Calmodulin poses a problem of mixed chemistry: it offers oily surfaces rich in methionine and phenylalanine, yet the protein around them is strongly acidic. A binder has to bury hydrophobic side chains while accommodating the nearby charges. Here the target is calmodulin 1b from Clupeocephala, and the starting design is a 91-residue minibinder with three helices.

Target sequence: MTADQLTEEQIAEFKEAFSLFDKDGDGTITTKELGTVMRSLGQNPTEAELQDMINEVDADGNGTIDFPEFLTMMARKMKDTDSEEEIREAFRVFDKDGNGYISAAELRHVMTNLGEKLTDEEVDEMIREADIDGDGQVNYEEFVQMMTAK

Starting binder sequence: SDDDELKLFKFVKIAVFLYYEYVEGEYEKYKENRKPGMELLFDDKEIEEKFKNVFRELKNAKSIEELREIFRKLKKLLRKIKIMIVVNDLL

Predicted complex (target, then binder):
Amino acid sequence: MTADQLTEEQIAEFKEAFSLFDKDGDGTITTKELGTVMRSLGQNPTEAELQDMINEVDADGNGTIDFPEFLTMMARKMKDTDSEEEIREAFRVFDKDGNGYISAAELRHVMTNLGEKLTDEEVDEMIREADIDGDGQVNYEEFVQMMTAK
Amino acid sequence: SDDDELKLFKFVKIAVFLYYEYVEGEYEKYKENRKPGMELLFDDKEIEEKFKNVFRELKNAKSIEELREIFRKLKKLLRKIKIMIVVNDLL
């Protein structure tokens, strides 16, 4: 289901990731190829461990992972990426009160973490200028709707 | 009005700064939690250079259209980071 919702760009990105494992380009990932990749990362998996990793994804039980199986697994693990809700979730990290707004205090904390990239005066000015409603808060729902509607 | 456009520009700019911080935070979490050797599959220098370039563009942005493009770049970078996280969890 989620795989049917992917854009061509997302599919190409997953194909690039698949290619990290499918070194010979035959369209499958075997325990041999998976083992080769893991050993290049400094791991030493047993054959049983490699088979267990393959079995988690191998829907048709043939002992390998093809790209449709890989794509389905990646789509499931990455569901809602780029969605409106994903963008909302990003801003929710800064919304300690859960009210849909980010306060001036929270903005200052975040901008201070970027301090070596911005001066304190630049941060203060940005907070002052972002206060559209004059209440000292940033309504991120308006931003989400504006940026996803187009 | 010109005043309303300026307020909108500043609102969008700070929202994109917040989103940049979120995306950078996700990358830092990935680096802290990844298995040894993942940097051989996904080069930190390449990703860090993308962050530096995006931040420079963001600091110097002068239009909402530039900010929309920067936001698109951040979404793409987050998607790449999430792919890296999934690959790390598979191995």

All structures here are modeled, so every effect on binding is a prediction rather than a measurement. Each candidate makes substitutions in the working design, the best binder so far, and is compared with it.

## One substitution in each helix

What do F11M, F55E and K76H do together? In silico, the candidate is about level with the starting design, which stays in place.

Binder Phe11 lies against target Ile132, Val138, Asn139, Phe143 and Met146; methionine keeps Phe143 and Met146 and adds Ala130. Glu55 gives up the old ring's packing against target Lys117 and Leu118, while His76 trades a salt bridge to target Glu9 for hydrogen bonds to Glu9 and Glu13. Gains and losses may cancel.

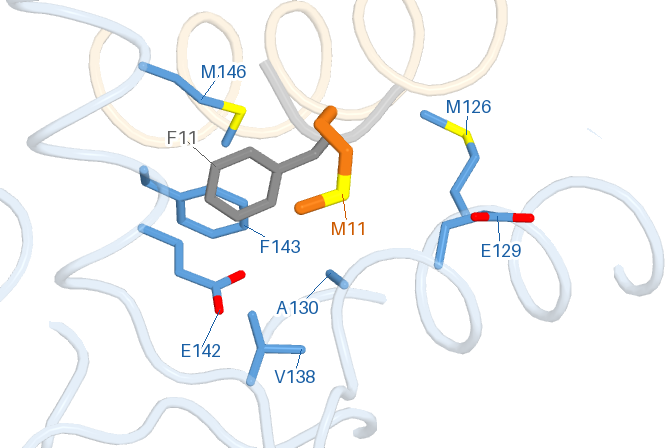
F11M near target Ala130, Phe143 and Met146, with the old side chain gray, the new one orange and target residues blue. In every panel, a dashed line is a polar contact in that particular model; the text follows the consensus of the predictions, so the two can differ.

## Positions 22, 41 and 82

How does the binder take Y22I, L41R and K82M? It underperforms by a wide margin in silico.

Originally, binder Tyr22 rests on target Ala90, Val93 and Phe94, the binder's loop residue Leu41 meets the target's own Leu41, and binder Lys82 pairs with target Glu86. The candidate has no reliable modeled pose. Losing a ring, charging a hydrophobic contact or removing a salt bridge could each contribute.

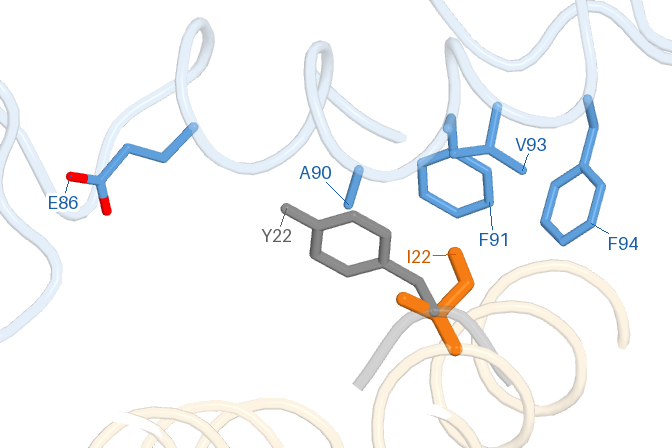
Y22I with target Ala90, Val93 and Phe94.

## Lysine at position 11

What about F11K alone? It outperforms the starting design in silico and becomes the working design.

The lysine gives up most of the phenylalanine's hydrophobic partners, but lies along target Ala130 and Met146 and forms a salt bridge with Glu142. Its carbon chain and charged tip probably suit this boundary between oily and acidic surface. The earlier methionine offered a similar chain without the charge.

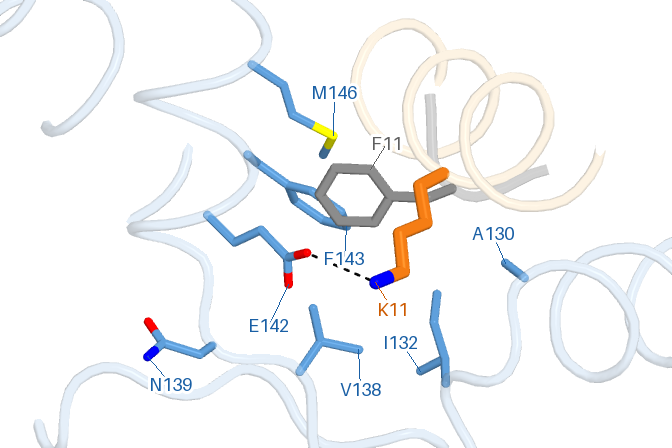
F11K among target Ala130, Glu142, Phe143 and Met146.

## Positions 14 and 75

Does pairing I14V with K75M help? No, the pair underperforms in silico.

In the first helix, binder Ile14 reaches target Met126 and Phe143, whereas the shorter valine keeps only Met126. Position 75 merely grazes the target with either side chain. Reduced hydrophobic filling at 14 is a plausible cause, though it is not tested alone.

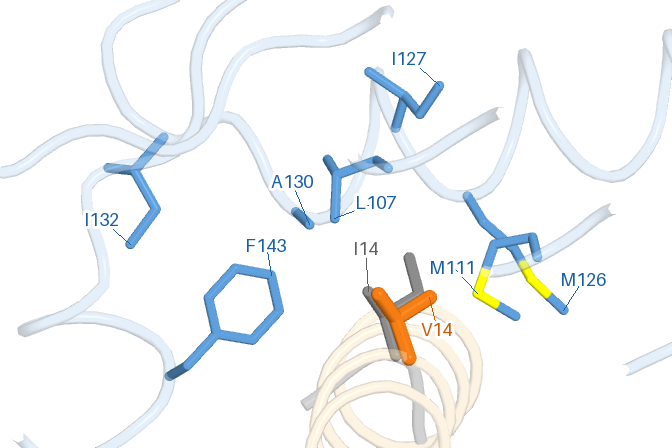
I14V near target Met126 and Phe143.

## A loop glycine

What follows from G37S? This substitution underperforms the working design in silico.

Binder Gly37 only brushes target Leu41, and serine finds no lasting partner, so local contacts explain little. Farther away, binder Lys10 loses its salt bridge to target Glu129, although binder Glu24 regains one with target Lys117. Perhaps the loop needs glycine's backbone freedom.

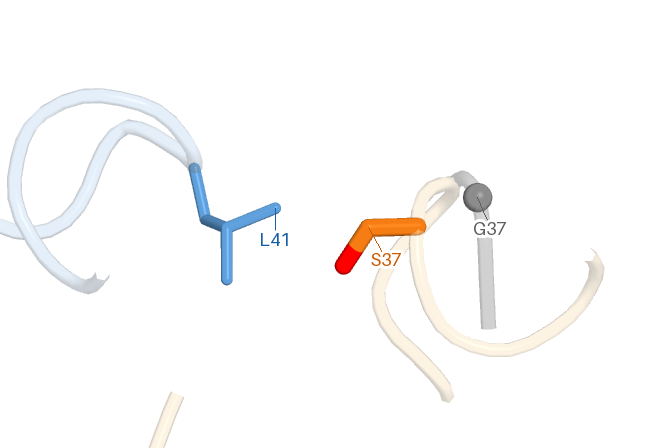
G37S near target Leu41, with the old binder overlaid on the new pose.

## Positions 21 and 71

How do E21V and F71M fare? Together they underperform in silico.

Binder Val21 touches the same target residues as the glutamate: Phe94, Val110 and Leu114. In the third helix, Met71 keeps the phenylalanine's contacts with target Ile87 and Met147 and adds Phe143. These contacts do not account for the decline.

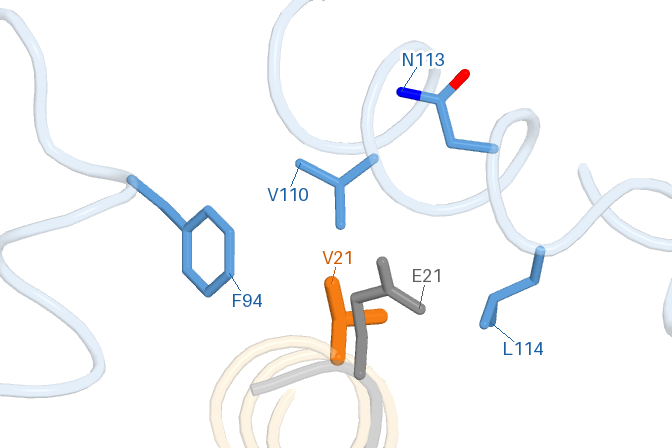
E21V beside target Phe94, Val110 and Leu114.

## Moving charges on the first helix

What happens with K10F and E21K? The candidate outperforms in silico, and both substitutions join the working design.

Binder Phe10 sacrifices a salt bridge with target Glu129, but still lies against Glu129 and Ala130 and now reaches Met126. Binder Lys21 retains the packing against target Phe94, Val110 and Leu114 while adding a hydrogen bond to the Asn113 backbone. Aromatic rings suit methionine, and lysine can donate a hydrogen bond where glutamate cannot, so either may help.

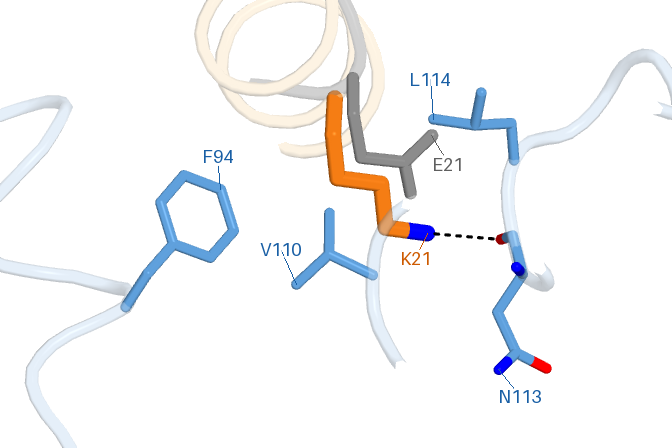
E21K with target Phe94, Val110, Asn113 and Leu114.

## Positions 15 and 18

And A15G with L18I? In silico, this combination underperforms.

Binder Ala15 nestles against target Phe91, Phe143 and Met147, which glycine scarcely reaches, if at all. Binder Leu18 sits among target Phe91, Phe94, Leu107, Val110 and Phe143; isoleucine loses Val110 and Phe143 and picks up Ile102. Both changes may loosen the hydrophobic fit, and glycine also tends to destabilize helices.

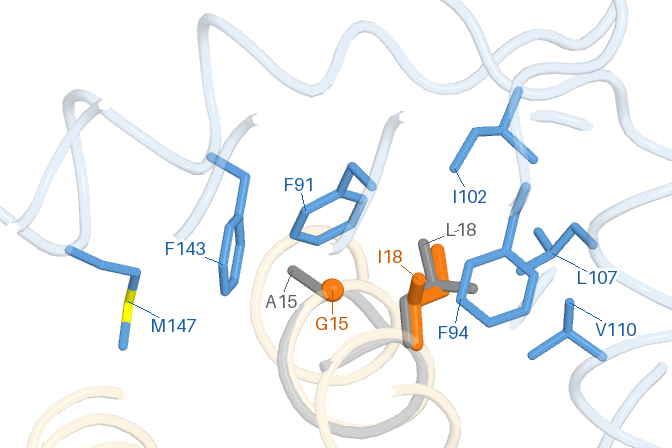
L18I and A15G among target Phe91, Phe94, Ile102, Val110 and Phe143.

## Positions 15, 83 and 86

What if A15G comes with I83Q and V86I? The trio underperforms the working design in silico.

Glycine again withdraws from the target's aromatic rings. In the third helix, binder Ile83 covers target Glu13, Phe14, Met74 and Met78, but polar glutamine retains only Met74. Binder Ile86 adds target Met78 to the valine's Met74 and Lys77, apparently too little to compensate.

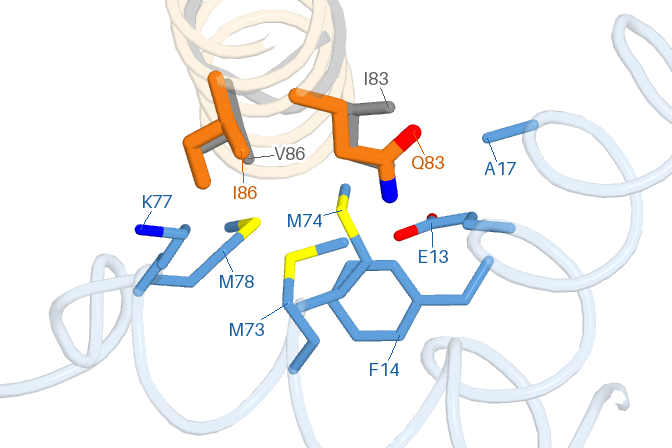
I83Q and V86I near target Phe14, Met74, Lys77 and Met78.

## Revisiting 10 and 21

Where do F10K and K21H lead? They yield a candidate that underperforms in silico.

Binder Lys10 recovers the salt bridge to target Glu129 but loses Met126. Binder His21 keeps target Phe94 and Val110, yet drops Leu114 and the hydrogen bond to Asn113. This supports Phe10 and Lys21 as a pair without separating their contributions.

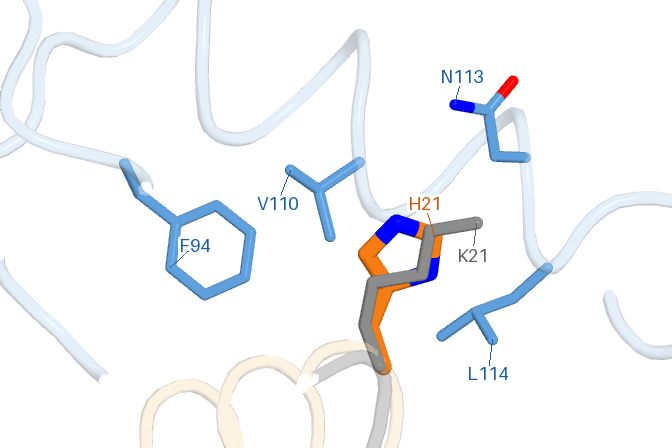
K21H beside target Phe94, Val110, Asn113 and Leu114.

## Isoleucine at position 18

What does L18I do by itself? It underperforms in silico.

The binder side chain again exchanges target Val110 and Phe143 for Ile102. Nearby, binder Lys11 loses its salt bridge to target Glu142, and binder Ile14 loses target Met111 and Ile127. Leucine and isoleucine are isomers, so shape probably matters: branching next to the backbone seems to fit this pocket less well.

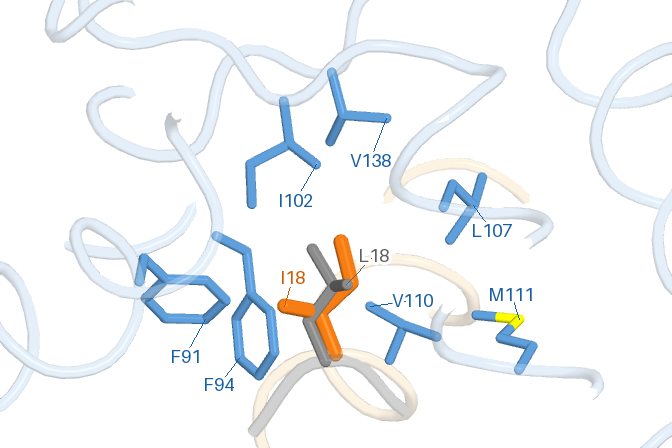
L18I among target Phe91, Phe94, Ile102, Leu107 and Val110.

## Aromatics at 19 and 75

Do Y19F and K75Y pay off? No, in silico they underperform.

Binder position 19 keeps its contact with target Ala90. Binder Tyr75 engages far more than the lysine, lying against target Ser83, Glu86 and Ile87 and hydrogen bonding to Glu86. However, the first helix loses contacts with target Met111 and Met147 and the salt bridge to Glu142, which may outweigh that gain.

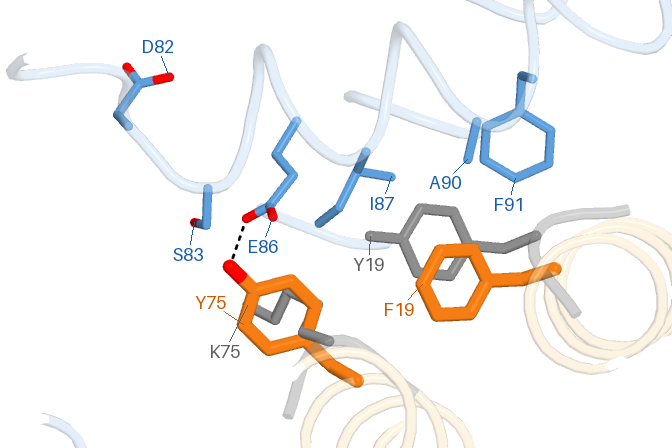
K75Y and Y19F with target Ser83, Glu86, Ile87 and Ala90.

## Neighbors on the third helix

What is the effect of K82N and I83K? The resulting binder underperforms in silico.

Binder Asn82 loses the salt bridge to target Glu86 and finds no replacement. Binder Lys83 only skims target Glu13, abandoning Phe14, Met74 and Met78. Together with the glutamine candidate, this suggests that 83 needs a hydrophobic side chain, although neither change is isolated.

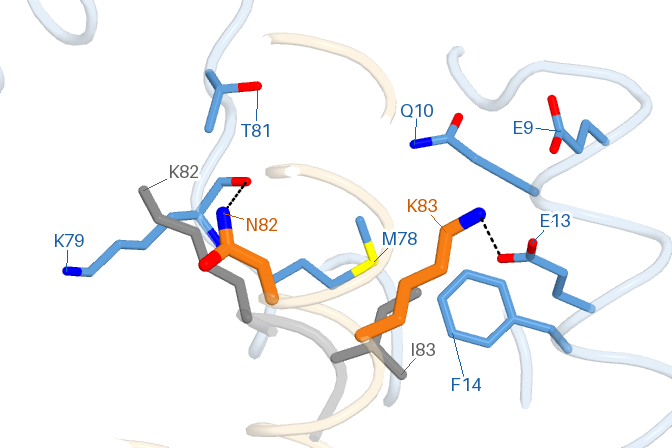
I83K and K82N near target Glu13, Phe14 and Met78.

## Position 18 and the loop

How about L18R, L41F and F42H? This candidate underperforms severely in silico.

No dependable pose emerges. Beforehand, binder Leu41 touches target Val37 and Leu41, and binder Phe42 touches target Leu20. Putting arginine's charge into Leu18's hydrophobic pocket is a likely cost, but the loop substitutions may share the blame.

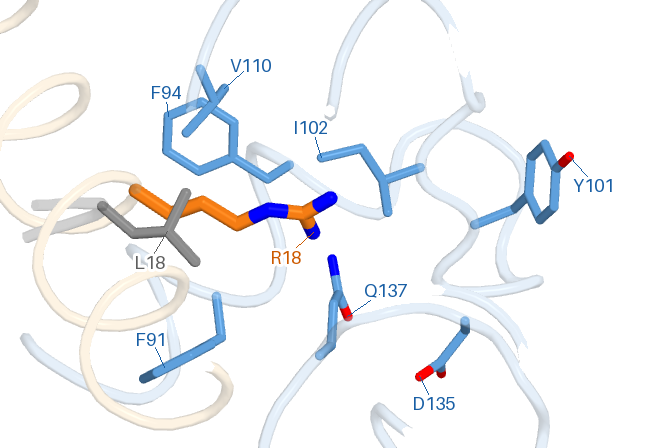
L18R with target Phe91, Phe94, Ile102 and Val110.

## Positions 12, 80 and 87

What comes of V12Y, K80Y and V87I? The set outperforms in silico, and all three pass into the working design.

Binder Val12 hardly reaches target Met146 and Met147, whereas tyrosine settles against both. Binder Tyr80 has no persistent partner, replacing a lysine that only brushed target Glu16, and binder Ile87 keeps the valine's contact with target Phe21. The new ring against methionines is an appealing explanation, but credit belongs to the set.

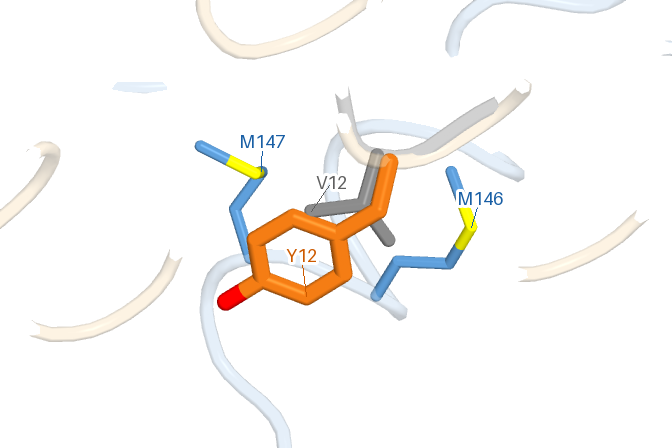
V12Y beside target Met146 and Met147.

## Positions 18, 75 and 86

How do L18I, K75Y and V86I behave in this background? They underperform the working design in silico.

Binder Ile18 keeps target Val110 this time but again misses Phe143, and binder Lys11 again loses its salt bridge to target Glu142. Binder Tyr75 leaves target Asp82 for Ser83, Ile87 and a hydrogen bond to Glu86, while binder Ile86 adds target Met78. These additions apparently fail to offset the disturbed first helix.

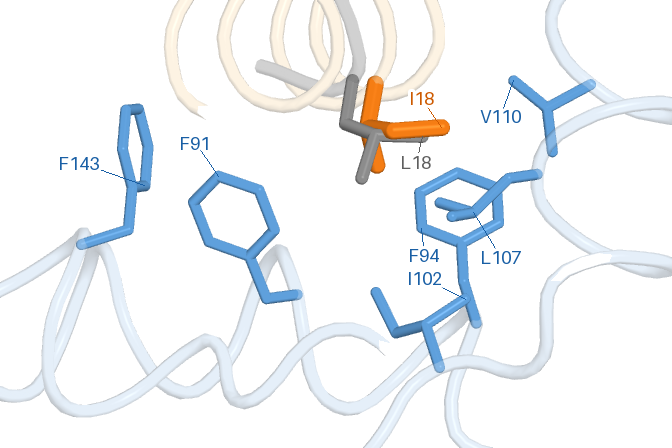
L18I among target Phe91, Phe94, Leu107, Val110 and Phe143.

## A loop glutamate

Does E39S matter? It makes essentially no difference in silico, and the working design keeps Glu39.

Neither side chain holds a contact with the target from this binder loop, which fits the unchanged prediction.

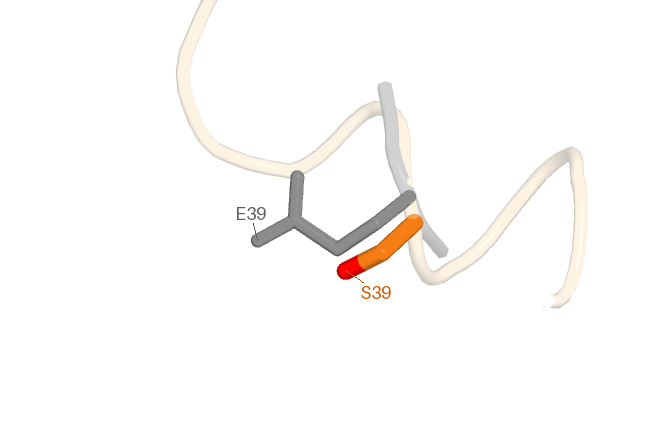
E39S, with no target residue close enough to be drawn.

## What the predictions favor

The best design carries K10F, F11K, V12Y, E21K, K80Y and V87I. It far outperforms the starting design in silico, with a confidently modeled interface.

Final binder sequence: SDDDELKLFFKYKIAVFLYYKYVEGEYEKYKENRKPGMELLFDDKEIEEKFKNVFRELKNAKSIEELREIFRKLKKLLRYIKIMIVINDLL

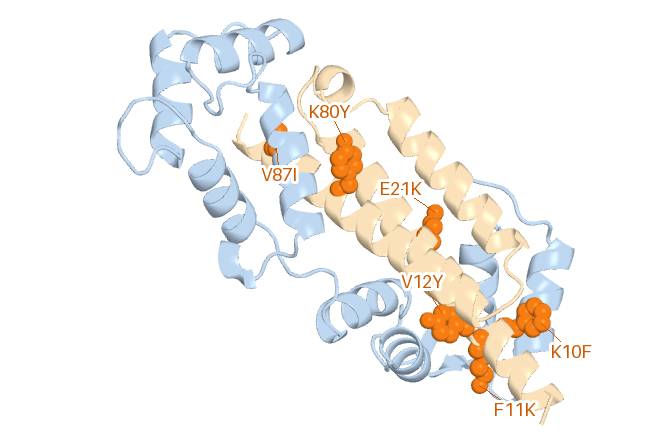
The final complex, with the target pale blue, the binder pale orange and side chains that differ from the start shown as orange spheres.

The predictions favor a closely fitted hydrophobic face on the binder's first helix: Ile14, Ala15, Phe17, Leu18 and Tyr22 against the target's C-terminal lobe. Leucine at 18 has direct support over isoleucine. Around that face, they favor lysine at 11, within reach of target Glu142. Aromatics at 10 and 12 against target methionines, and lysine at 21 near the Asn113 backbone, are supported only in combinations.

On the target's N-terminal lobe, the best model uses hydrophobic binder residues at 41, 42, 83, 86, 87, 90 and 91, while binder Arg72, Lys76 and Arg79 pair with target Glu9 or Glu13.

The predictions argue against replacing binder Gly37 with serine and, less directly, against shrinking 14 or 15, putting polar or charged side chains at 18 or 83, or gaining peripheral contacts at the expense of the first helix's fit.